# A nanobody and a DUF1150 protein, one mutation at a time

Our starting design is a nanobody that sits across the helices and a short strand of its target, a DUF1150 domain-containing protein from Rhodobacterales.

Target sequence: MTQEEVTTTEQKIVYIREVAVDDLPEEVQEQAEGLKTLYAIGGEDGEQLALARDRELAFIVARQNGMEPHSVH

Starting nanobody: DVQLVESGGGLVQPGGSLRLSCAASGFISSIKYMGWFRQAPGKEREFIGSIGVRSGSTFYAVSEKGRFTISRDNSKNTLYLQMNSLRPEDTAVYYCAAIENGYYYYLLYWGQGTLVTVSS

In silico complex, binder last:
């Protein structure tokens, strides 16, 4: 099943949470120089779908993809 | 990089309409969404709404429902904000934003802003 088939009809609930840059892979840390936190868009199963620099940006991205975002922490 | 230039701001009477434009140029291939924000004097910047560059799908902040319409002309790489039934509370600097799907995380680029004044 492709990503395109899965996204056709139902809103997916996702969770927006702060993540410490220090807990991310080194490649992300190198690009995120000067930042201490990023915001993760995560699925119900704990899968990380995306990262964003700002909480509001994470909400916009989620909404634009037909998802229903909820803040945690 | 990405350059965003807003235009169309100005003085308008209450109840009037304005259409703002935002021309995008530079390296725009990674831009996935564009949006409008505004900032009134002494207030925090406020999200108005956004549009998917490929999908055309729009999302609006609840407070602006029904009066503002976001659209985009793909052939001109230009984002629009149609504002109707303007009120003095709509006085603000209006900013265009572009949302890049960066290699590891999403980023925003900002325009310089265009002033809208709603006054009799």
């Amino acid at each position: 099943m492709t990503q395109e088939e899965v996204t056709t009809t139902e809103q997916k609930i996702v969770y927006i949470r702060e993540v410490a840059v220090d807990d991310l892979p080194e490649e992300v840390q190198e690009q995120a120089e000067g930042l201490k936190t990023l915001y993760a868009i995560g699925g119900e199963d704990g899968e990380q779908l995306a990262l964003a620099r700002d909480r509001e940006l994470a909400f916009i991205v989620a909404r634009q993809n037909g998802m229903e975002p909820h803040s945690v922490h | 990089d990405v350059q965003l230039v807003e235009s169309g701001g100005g003085l308008v009477q209450p109840g009037g309409s304005l259409r703002l434009s935002c021309a995008a140029s530079g390296f725009i291939s990674s831009i996935k969404y564009m949006g409008w924000f505004r900032q009134a004097p002494g207030k925090e910047r406020e999200f108005i709404g956004s549009i998917g560059v490929r999908s055309g799908s729009t999302f609006y902040a609840v407070s602006e429902k029904g009066r503002f319409t976001i659209s985009r002309d793909n052939s001109k790489n230009t984002l629009y904000l149609q504002m109707n039934s303007l009120r003095p509370e709509d006085t603000a600097v209006y900013y265009c934003a572009a949302i890049e799907n960066g290699y590891y995380y999403y980023l925003l680029y900002w325009g310089q802003g265009t002033l809208v004044t709603v006054s009799s």

Residues are numbered sequentially along each chain, not by an antibody scheme. The binder's third binding loop, CDR3, lays Tyr104, Tyr105 and Tyr106 over the target's helix around Gln31 and its strand around Leu51. Another target helix, running from about Glu56 to Asn65, meets binder Tyr33 in CDR1, Ser50, Gly52 and Phe59 in CDR2, Ile99 and Leu108 in CDR3, and Phe37 and Phe47 in the framework.

All structures and outcomes here are computed, with nothing measured in a lab. Each step makes one mutation in the template, meaning the best design so far, and is judged against it.

## Step 1: p.Tyr106Trp

True or false: p.Tyr106Trp is predicted to favor binding? False; it disfavors it. In CDR3, binder Tyr106 nestles against target Ala50, Ala52, Leu57 and Val61, while its backbone hydrogen-bonds to those of Leu51 and Arg53. Tryptophan leaves no reliable bound structure, perhaps because its larger ring does not fit. Tyrosine stays.

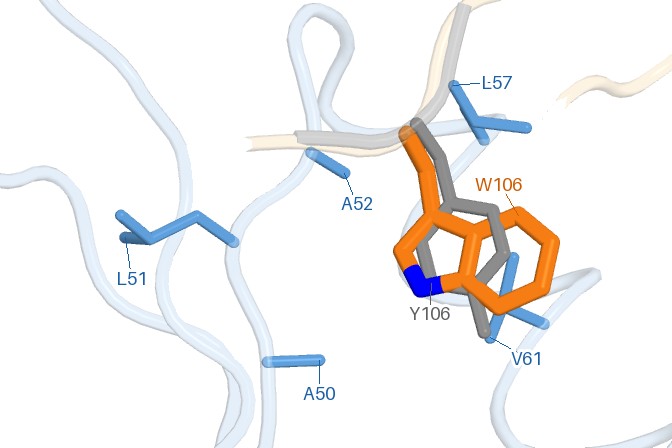
The p.Tyr106Trp site by target Ala50, Leu51, Ala52, Leu57 and Val61, with the old side chain gray, the new one orange and target residues blue. Throughout, dashed lines are the polar contacts of just the one model drawn; a bond that most other predictions lack is treated as absent in the text.

## Step 2: p.Tyr104Ile

Say we put p.Tyr104Ile into the binder: gain, loss or no real change in predicted binding? A loss. This CDR3 tyrosine lies along target Glu27, Val28 and Gln31. Isoleucine no longer reaches Glu27, suggesting that the long, flat ring covers this helix better. The template is unchanged.

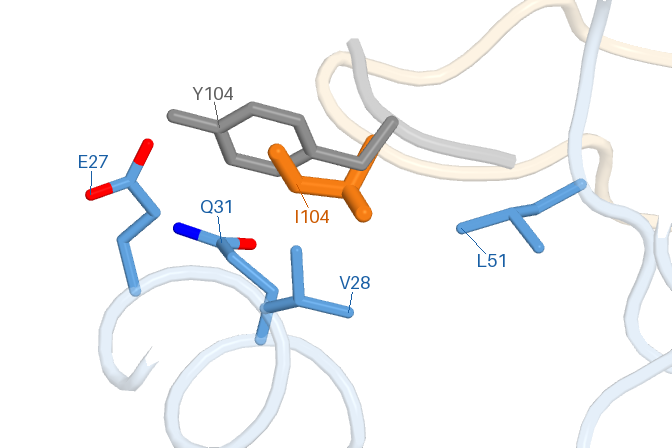
Binder p.Tyr104Ile beside target Glu27, Val28, Gln31 and Leu51.

## Step 3: p.Tyr103Lys

Up, down or flat: modelled binding after p.Tyr103Lys? Up, by a lot. Tyrosine and lysine both only graze target Gln31 from this CDR3 position, so the contacts do not explain the jump. A positive charge may suit a target that is acidic overall. Lys103 joins the template.

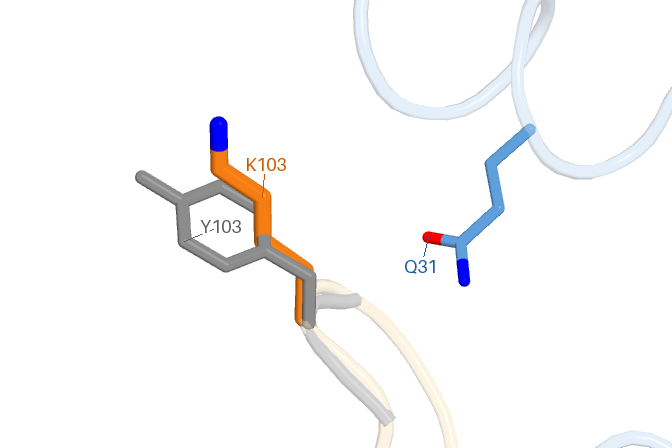
Binder p.Tyr103Lys near target Gln31.

## Step 4: p.Ser57Thr

Is it true that p.Ser57Thr favors binding in the prediction? No; binding is about the same. The CDR2 serine brushes target Gln64, and the threonine variant makes a backbone hydrogen bond with it. That bond brings no clear benefit, so the template keeps serine.

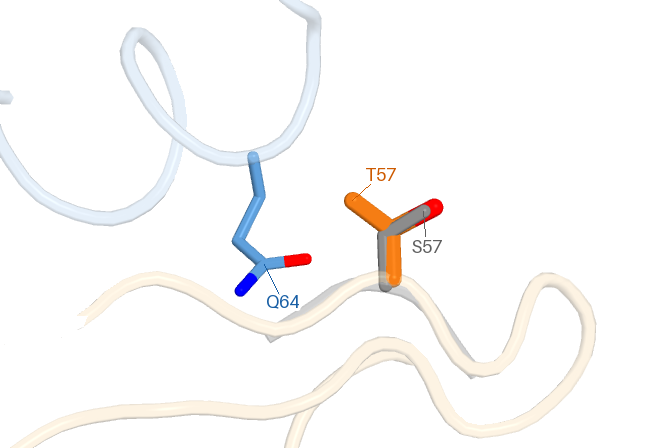
Binder p.Ser57Thr next to target Gln64.

## Step 5: p.Leu107Ser

Suppose we introduce p.Leu107Ser: is the computed result a gain, a loss or neither? A gain. Leucine in CDR3 leans on target Arg53, whereas serine only skims target Leu57. Since contact shrinks, the benefit may come from removing an exposed greasy group or letting the loop settle. Ser107 is carried forward.

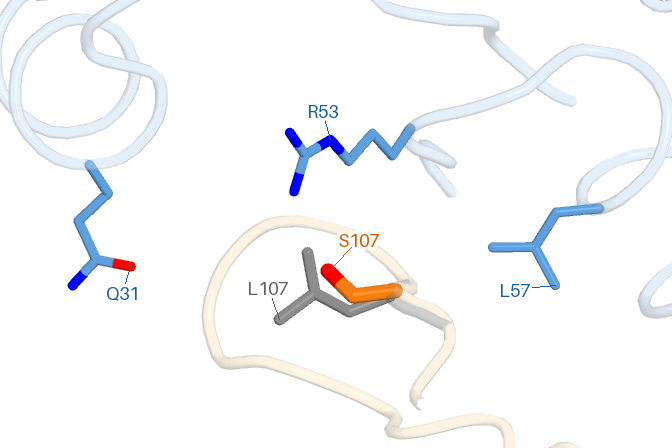
Binder p.Leu107Ser with target Gln31, Arg53 and Leu57.

## Step 6: p.Ser107Thr

Does predicted binding go up, go down or stay flat with p.Ser107Thr? It stays flat. Threonine keeps serine's faint contact with target Leu57 and adds an equally faint one with Arg53. Either small polar residue seems acceptable, and serine remains.

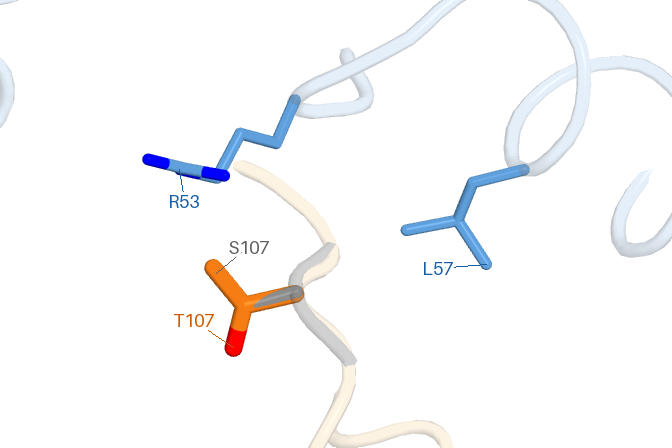
Binder p.Ser107Thr near target Arg53 and Leu57.

## Step 7: p.Tyr105Phe

True or false: p.Tyr105Phe improves modelled binding over the template? False; it is essentially unaffected. Without its hydroxyl, this CDR3 ring loses a hydrogen bond to the backbone of target Gln31. It still rests on target Gln31, Ala32, Leu38 and Leu51, and trades Arg53 for Ala52, so the ring probably does most of the work. Tyrosine is retained.

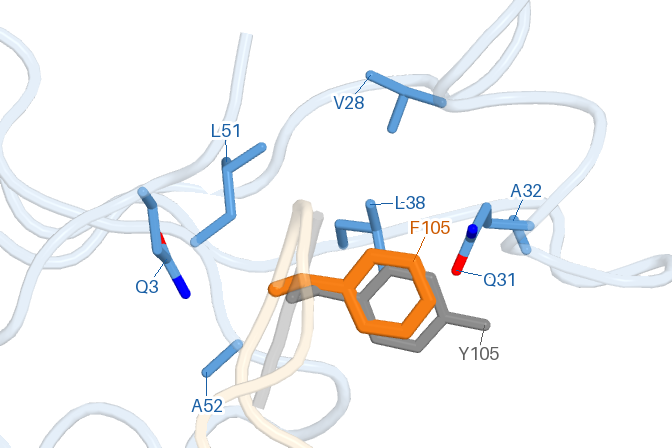
Binder p.Tyr105Phe among target Val28, Gln31, Ala32, Leu38, Leu51 and Ala52.

## Step 8: p.Phe59Leu

Say we build in p.Phe59Leu: gain, loss or no real change in expected binding? A gain. Phenylalanine in CDR2 sits against target Arg63, while leucine also engages Ile60 and Gln64. The branched side chain appears to fit this helix better than a flat ring. Leu59 enters the template.

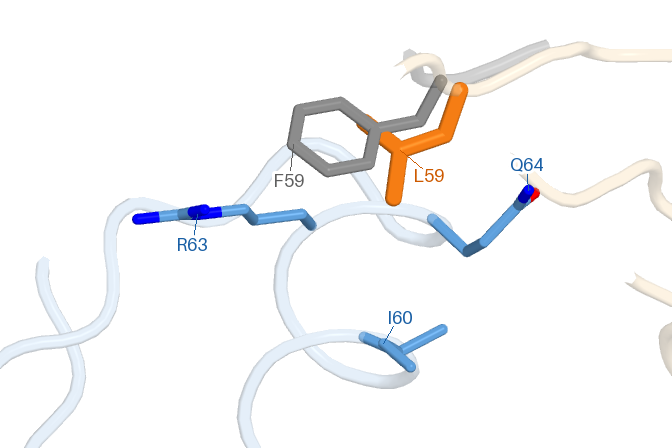
Binder p.Phe59Leu against target Ile60, Arg63 and Gln64.

## Step 9: p.Ile99Lys

Up, down or flat: computed binding after p.Ile99Lys? Sharply down. Binder Ile99 in CDR3 makes a hydrophobic contact with target Leu57, and the lysine variant cannot be placed with any certainty. Burying a charge on that greasy surface is the likely cost. Isoleucine stays.

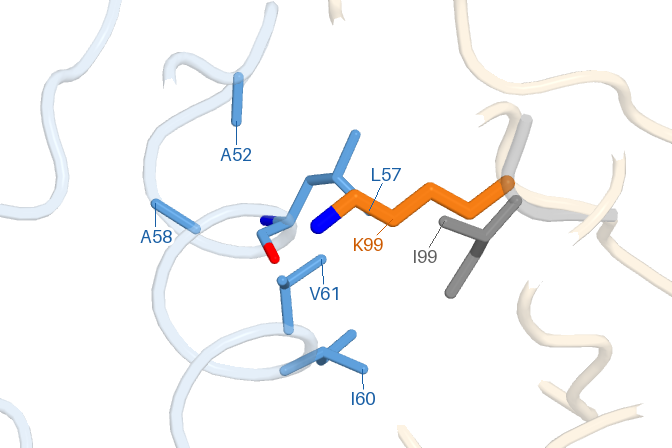
The p.Ile99Lys variant laid onto the earlier design's pose, with target Ala52, Leu57, Ala58, Ile60 and Val61.

## Step 10: p.Asn101Lys

Is it true that p.Asn101Lys helps predicted binding? No; it makes little difference. Neither residue holds a lasting contact with the target from this CDR3 position, and extra positive charge apparently does not help everywhere. The template keeps asparagine.

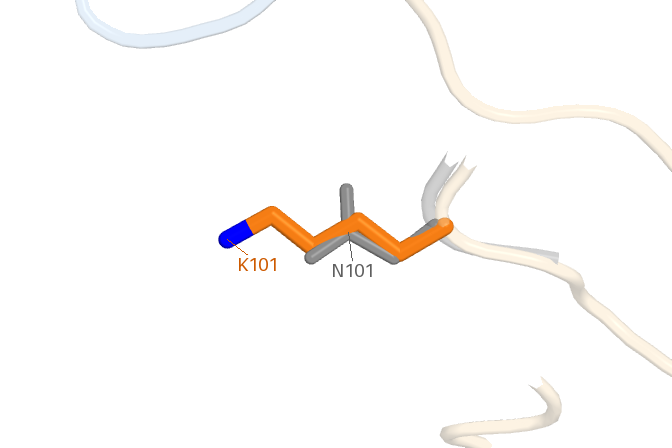
Binder p.Asn101Lys, with no target residue close enough to draw.

## Step 11: p.Tyr106Lys

If we make p.Tyr106Lys, does modelled binding gain, lose or hold? It loses heavily. Tyrosine pairs its backbone with the target strand and covers target Ala50, Ala52, Leu57 and Val61, but lysine yields no dependable complex. Together with the tryptophan result, this suggests a site that needs an uncharged ring of the right size. Tyrosine remains.

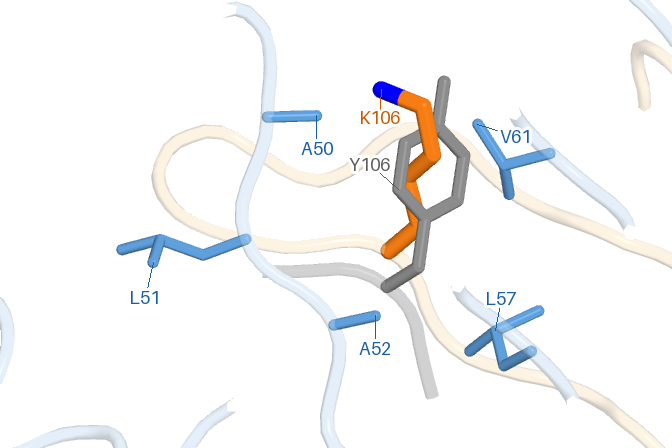
Binder p.Tyr106Lys by target Ala50, Leu51, Ala52, Leu57 and Val61.

## Step 12: p.Leu59Met

Is expected binding up, down or flat after p.Leu59Met? Flat. Methionine is hydrophobic and close to leucine in size, and it meets the same target residues: Ile60, Arg63 and Gln64. The template keeps leucine.

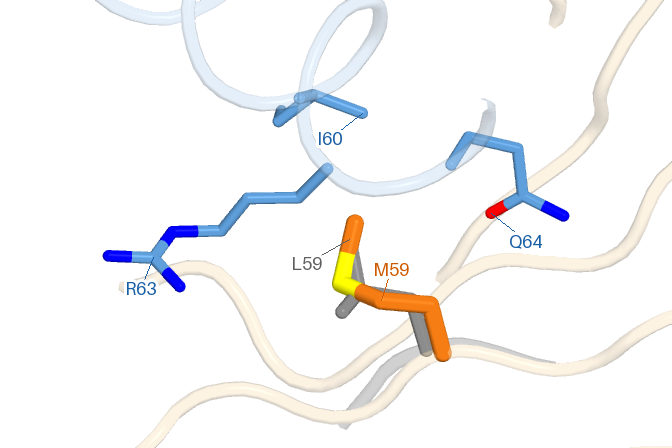
Binder p.Leu59Met beside target Ile60, Arg63 and Gln64.

## Step 13: p.Tyr33Gln

True or false: p.Tyr33Gln is predicted to favor binding? False; it strongly disfavors it. In CDR1, binder Tyr33 presses on target Gln64 and hydrogen-bonds to Asn65. With glutamine, the binder's placement becomes uncertain. Glutamine can form hydrogen bonds too, but probably lacks the reach and broad face needed here. Tyrosine stays.

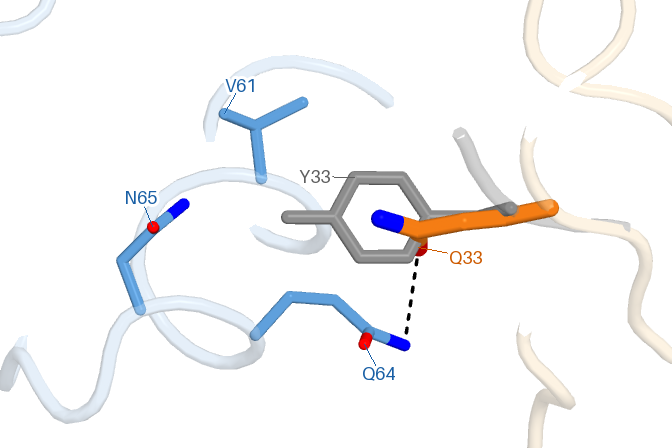
Binder p.Tyr33Gln with target Val61, Gln64 and Asn65.

## Step 14: p.Leu108Ala

Say we engineer in p.Leu108Ala: gain, loss or no real change in computed binding? No real change. Alanine at this CDR3 position still touches target Leu57. Binder Tyr106 loses that same partner, while binder Ile99 picks up target Ile60 and binder Ser107 picks up target Arg53. These shifts may offset one another. Leucine is retained.

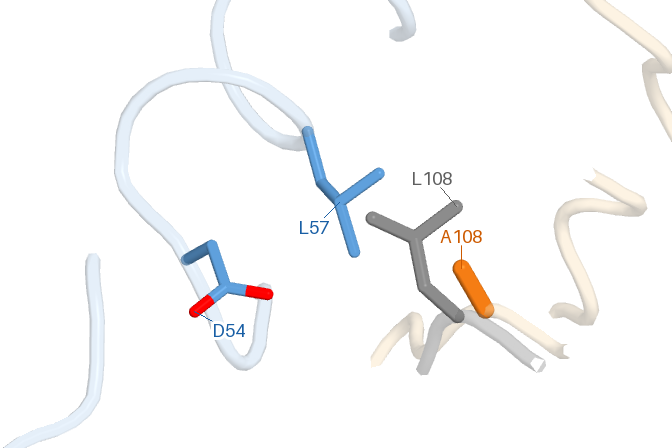
Binder p.Leu108Ala near target Asp54 and Leu57.

## Step 15: p.Leu59Arg

Up, down or flat: predicted binding after p.Leu59Arg? Down. Arginine keeps contact with target Arg63 and Gln64 and adds a hydrogen bond to the Arg63 backbone, but gives up Ile60. Lost hydrophobic packing, perhaps along with repulsion between the two arginines, seems to outweigh the new bond. Leucine stays.

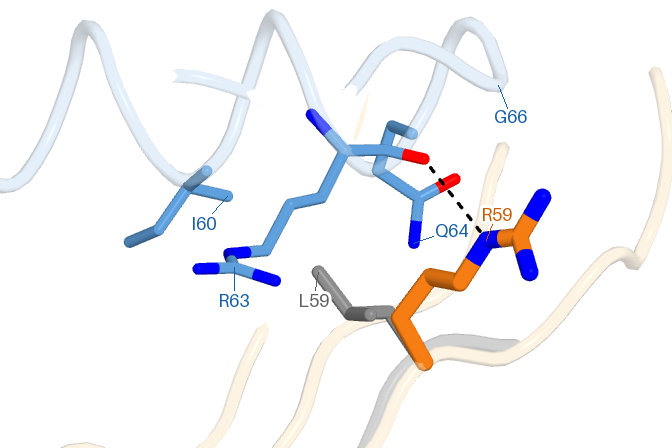
Binder p.Leu59Arg with target Ile60, Arg63, Gln64 and Gly66.

## Step 16: p.Leu59Ile

Is it true that p.Leu59Ile strengthens modelled binding? No; it is much the same. Isoleucine preserves the contacts with target Ile60, Arg63 and Gln64, and binder Tyr60 gains a backbone hydrogen bond with target Arg63. Nonaromatic hydrophobic residues of this size look interchangeable here, and the template is unchanged.

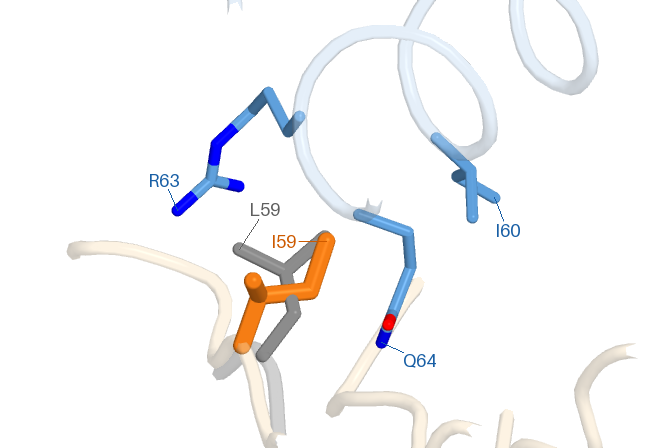
Binder p.Leu59Ile against target Ile60, Arg63 and Gln64.

## Step 17: p.Ser50Gln

Suppose we make p.Ser50Gln: is the prediction a gain, a loss or neither? A large loss. Binder Ser50 in CDR2 holds target Gln64 through backbone and side-chain hydrogen bonding. Glutamine gives no trustworthy bound arrangement, plausibly because its longer side chain crowds that partner. Serine remains.

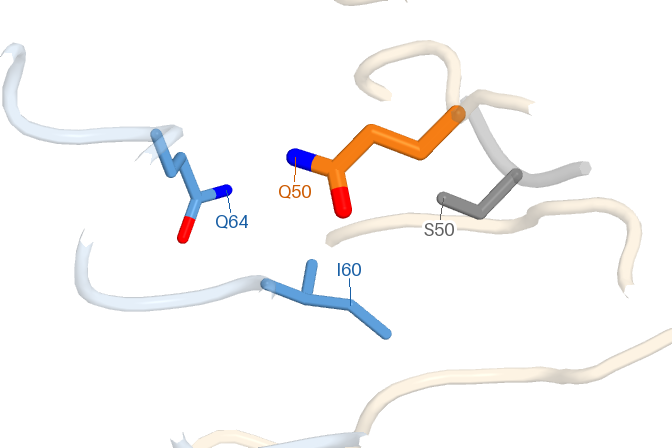
Binder p.Ser50Gln next to target Ile60 and Gln64.

## Step 18: p.Leu108Trp

Does computed binding rise, fall or stay flat with p.Leu108Trp? It stays flat. Tryptophan keeps target Leu57, reaches Ile60 and hydrogen-bonds to Asp54. Binder Ser107 also gains target Arg53, but binder Phe37 loses target Ile60, so the big ring may partly replace existing packing. The template keeps leucine.

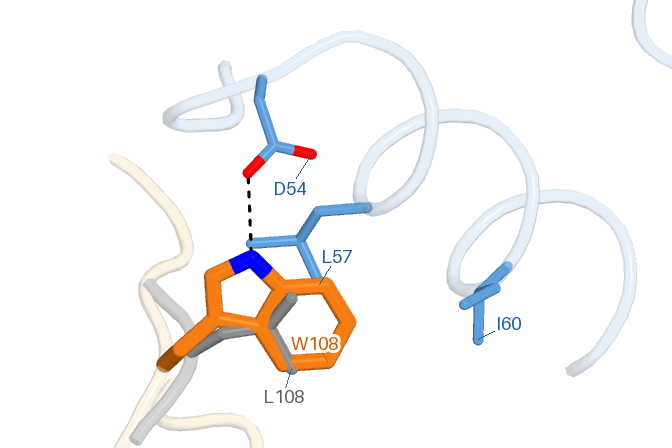
Binder p.Leu108Trp by target Asp54, Leu57 and Ile60.

## Step 19: p.Tyr105Phe

True or false: with Leu59 now in the template, p.Tyr105Phe favors predicted binding? False; there is again no real effect. The hydrogen bond to the backbone of target Gln31 goes, while the ring stays against target Gln31, Ala32, Leu38, Leu51, Ala52 and Arg53. The hydroxyl looks dispensable, though tyrosine is retained.

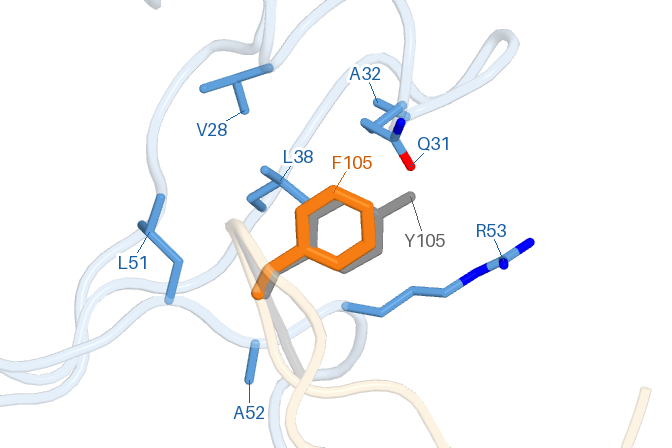
Binder p.Tyr105Phe among target Val28, Gln31, Ala32, Leu38, Leu51, Ala52 and Arg53.

## The resulting design

The highest-ranked variant carries p.Phe59Leu/p.Tyr103Lys/p.Leu107Ser. It is predicted to bind far better than the start, and its interface is modelled with confidence.

Final nanobody: DVQLVESGGGLVQPGGSLRLSCAASGFISSIKYMGWFRQAPGKEREFIGSIGVRSGSTLYAVSEKGRFTISRDNSKNTLYLQMNSLRPEDTAVYYCAAIENGKYYYSLYWGQGTLVTVSS

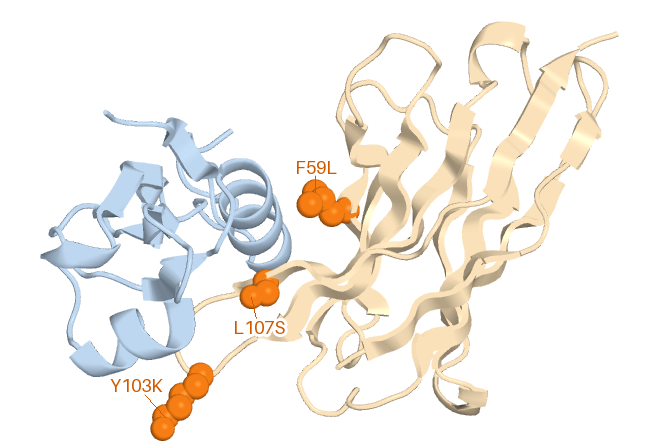
The whole final complex, with the target pale blue, the binder pale orange and side chains that differ from the start as orange spheres.

## What this target wants from a binder

The predictions favor a row of CDR3 aromatics across the target's Gln31 helix and neighboring strand. Binder position 106 prefers tyrosine to tryptophan or lysine, 104 prefers tyrosine to isoleucine, and 105 accepts tyrosine or phenylalanine.

Along the other helix, they favor matching the target's chemistry. Its polar Gln64 and Asn65 suit binder Tyr33 and the small Ser50. Its hydrophobic Leu57 and Ile60 suit binder Ile99 and a leucine, isoleucine or methionine at 59. Binder Phe37 and Phe47 also cover target Ile60, though neither is varied here.

At the binder's rim, the predictions prefer lysine to tyrosine at 103 and a small polar residue at 107, for reasons the contacts leave open. Binder positions 57, 101 and 108 tolerate the substitutions tried. The changes to avoid, as modelled, are positive charges at binder positions 59, 99 and 106, extra bulk at 50 or 106, and loss of the ring at 33 or 104.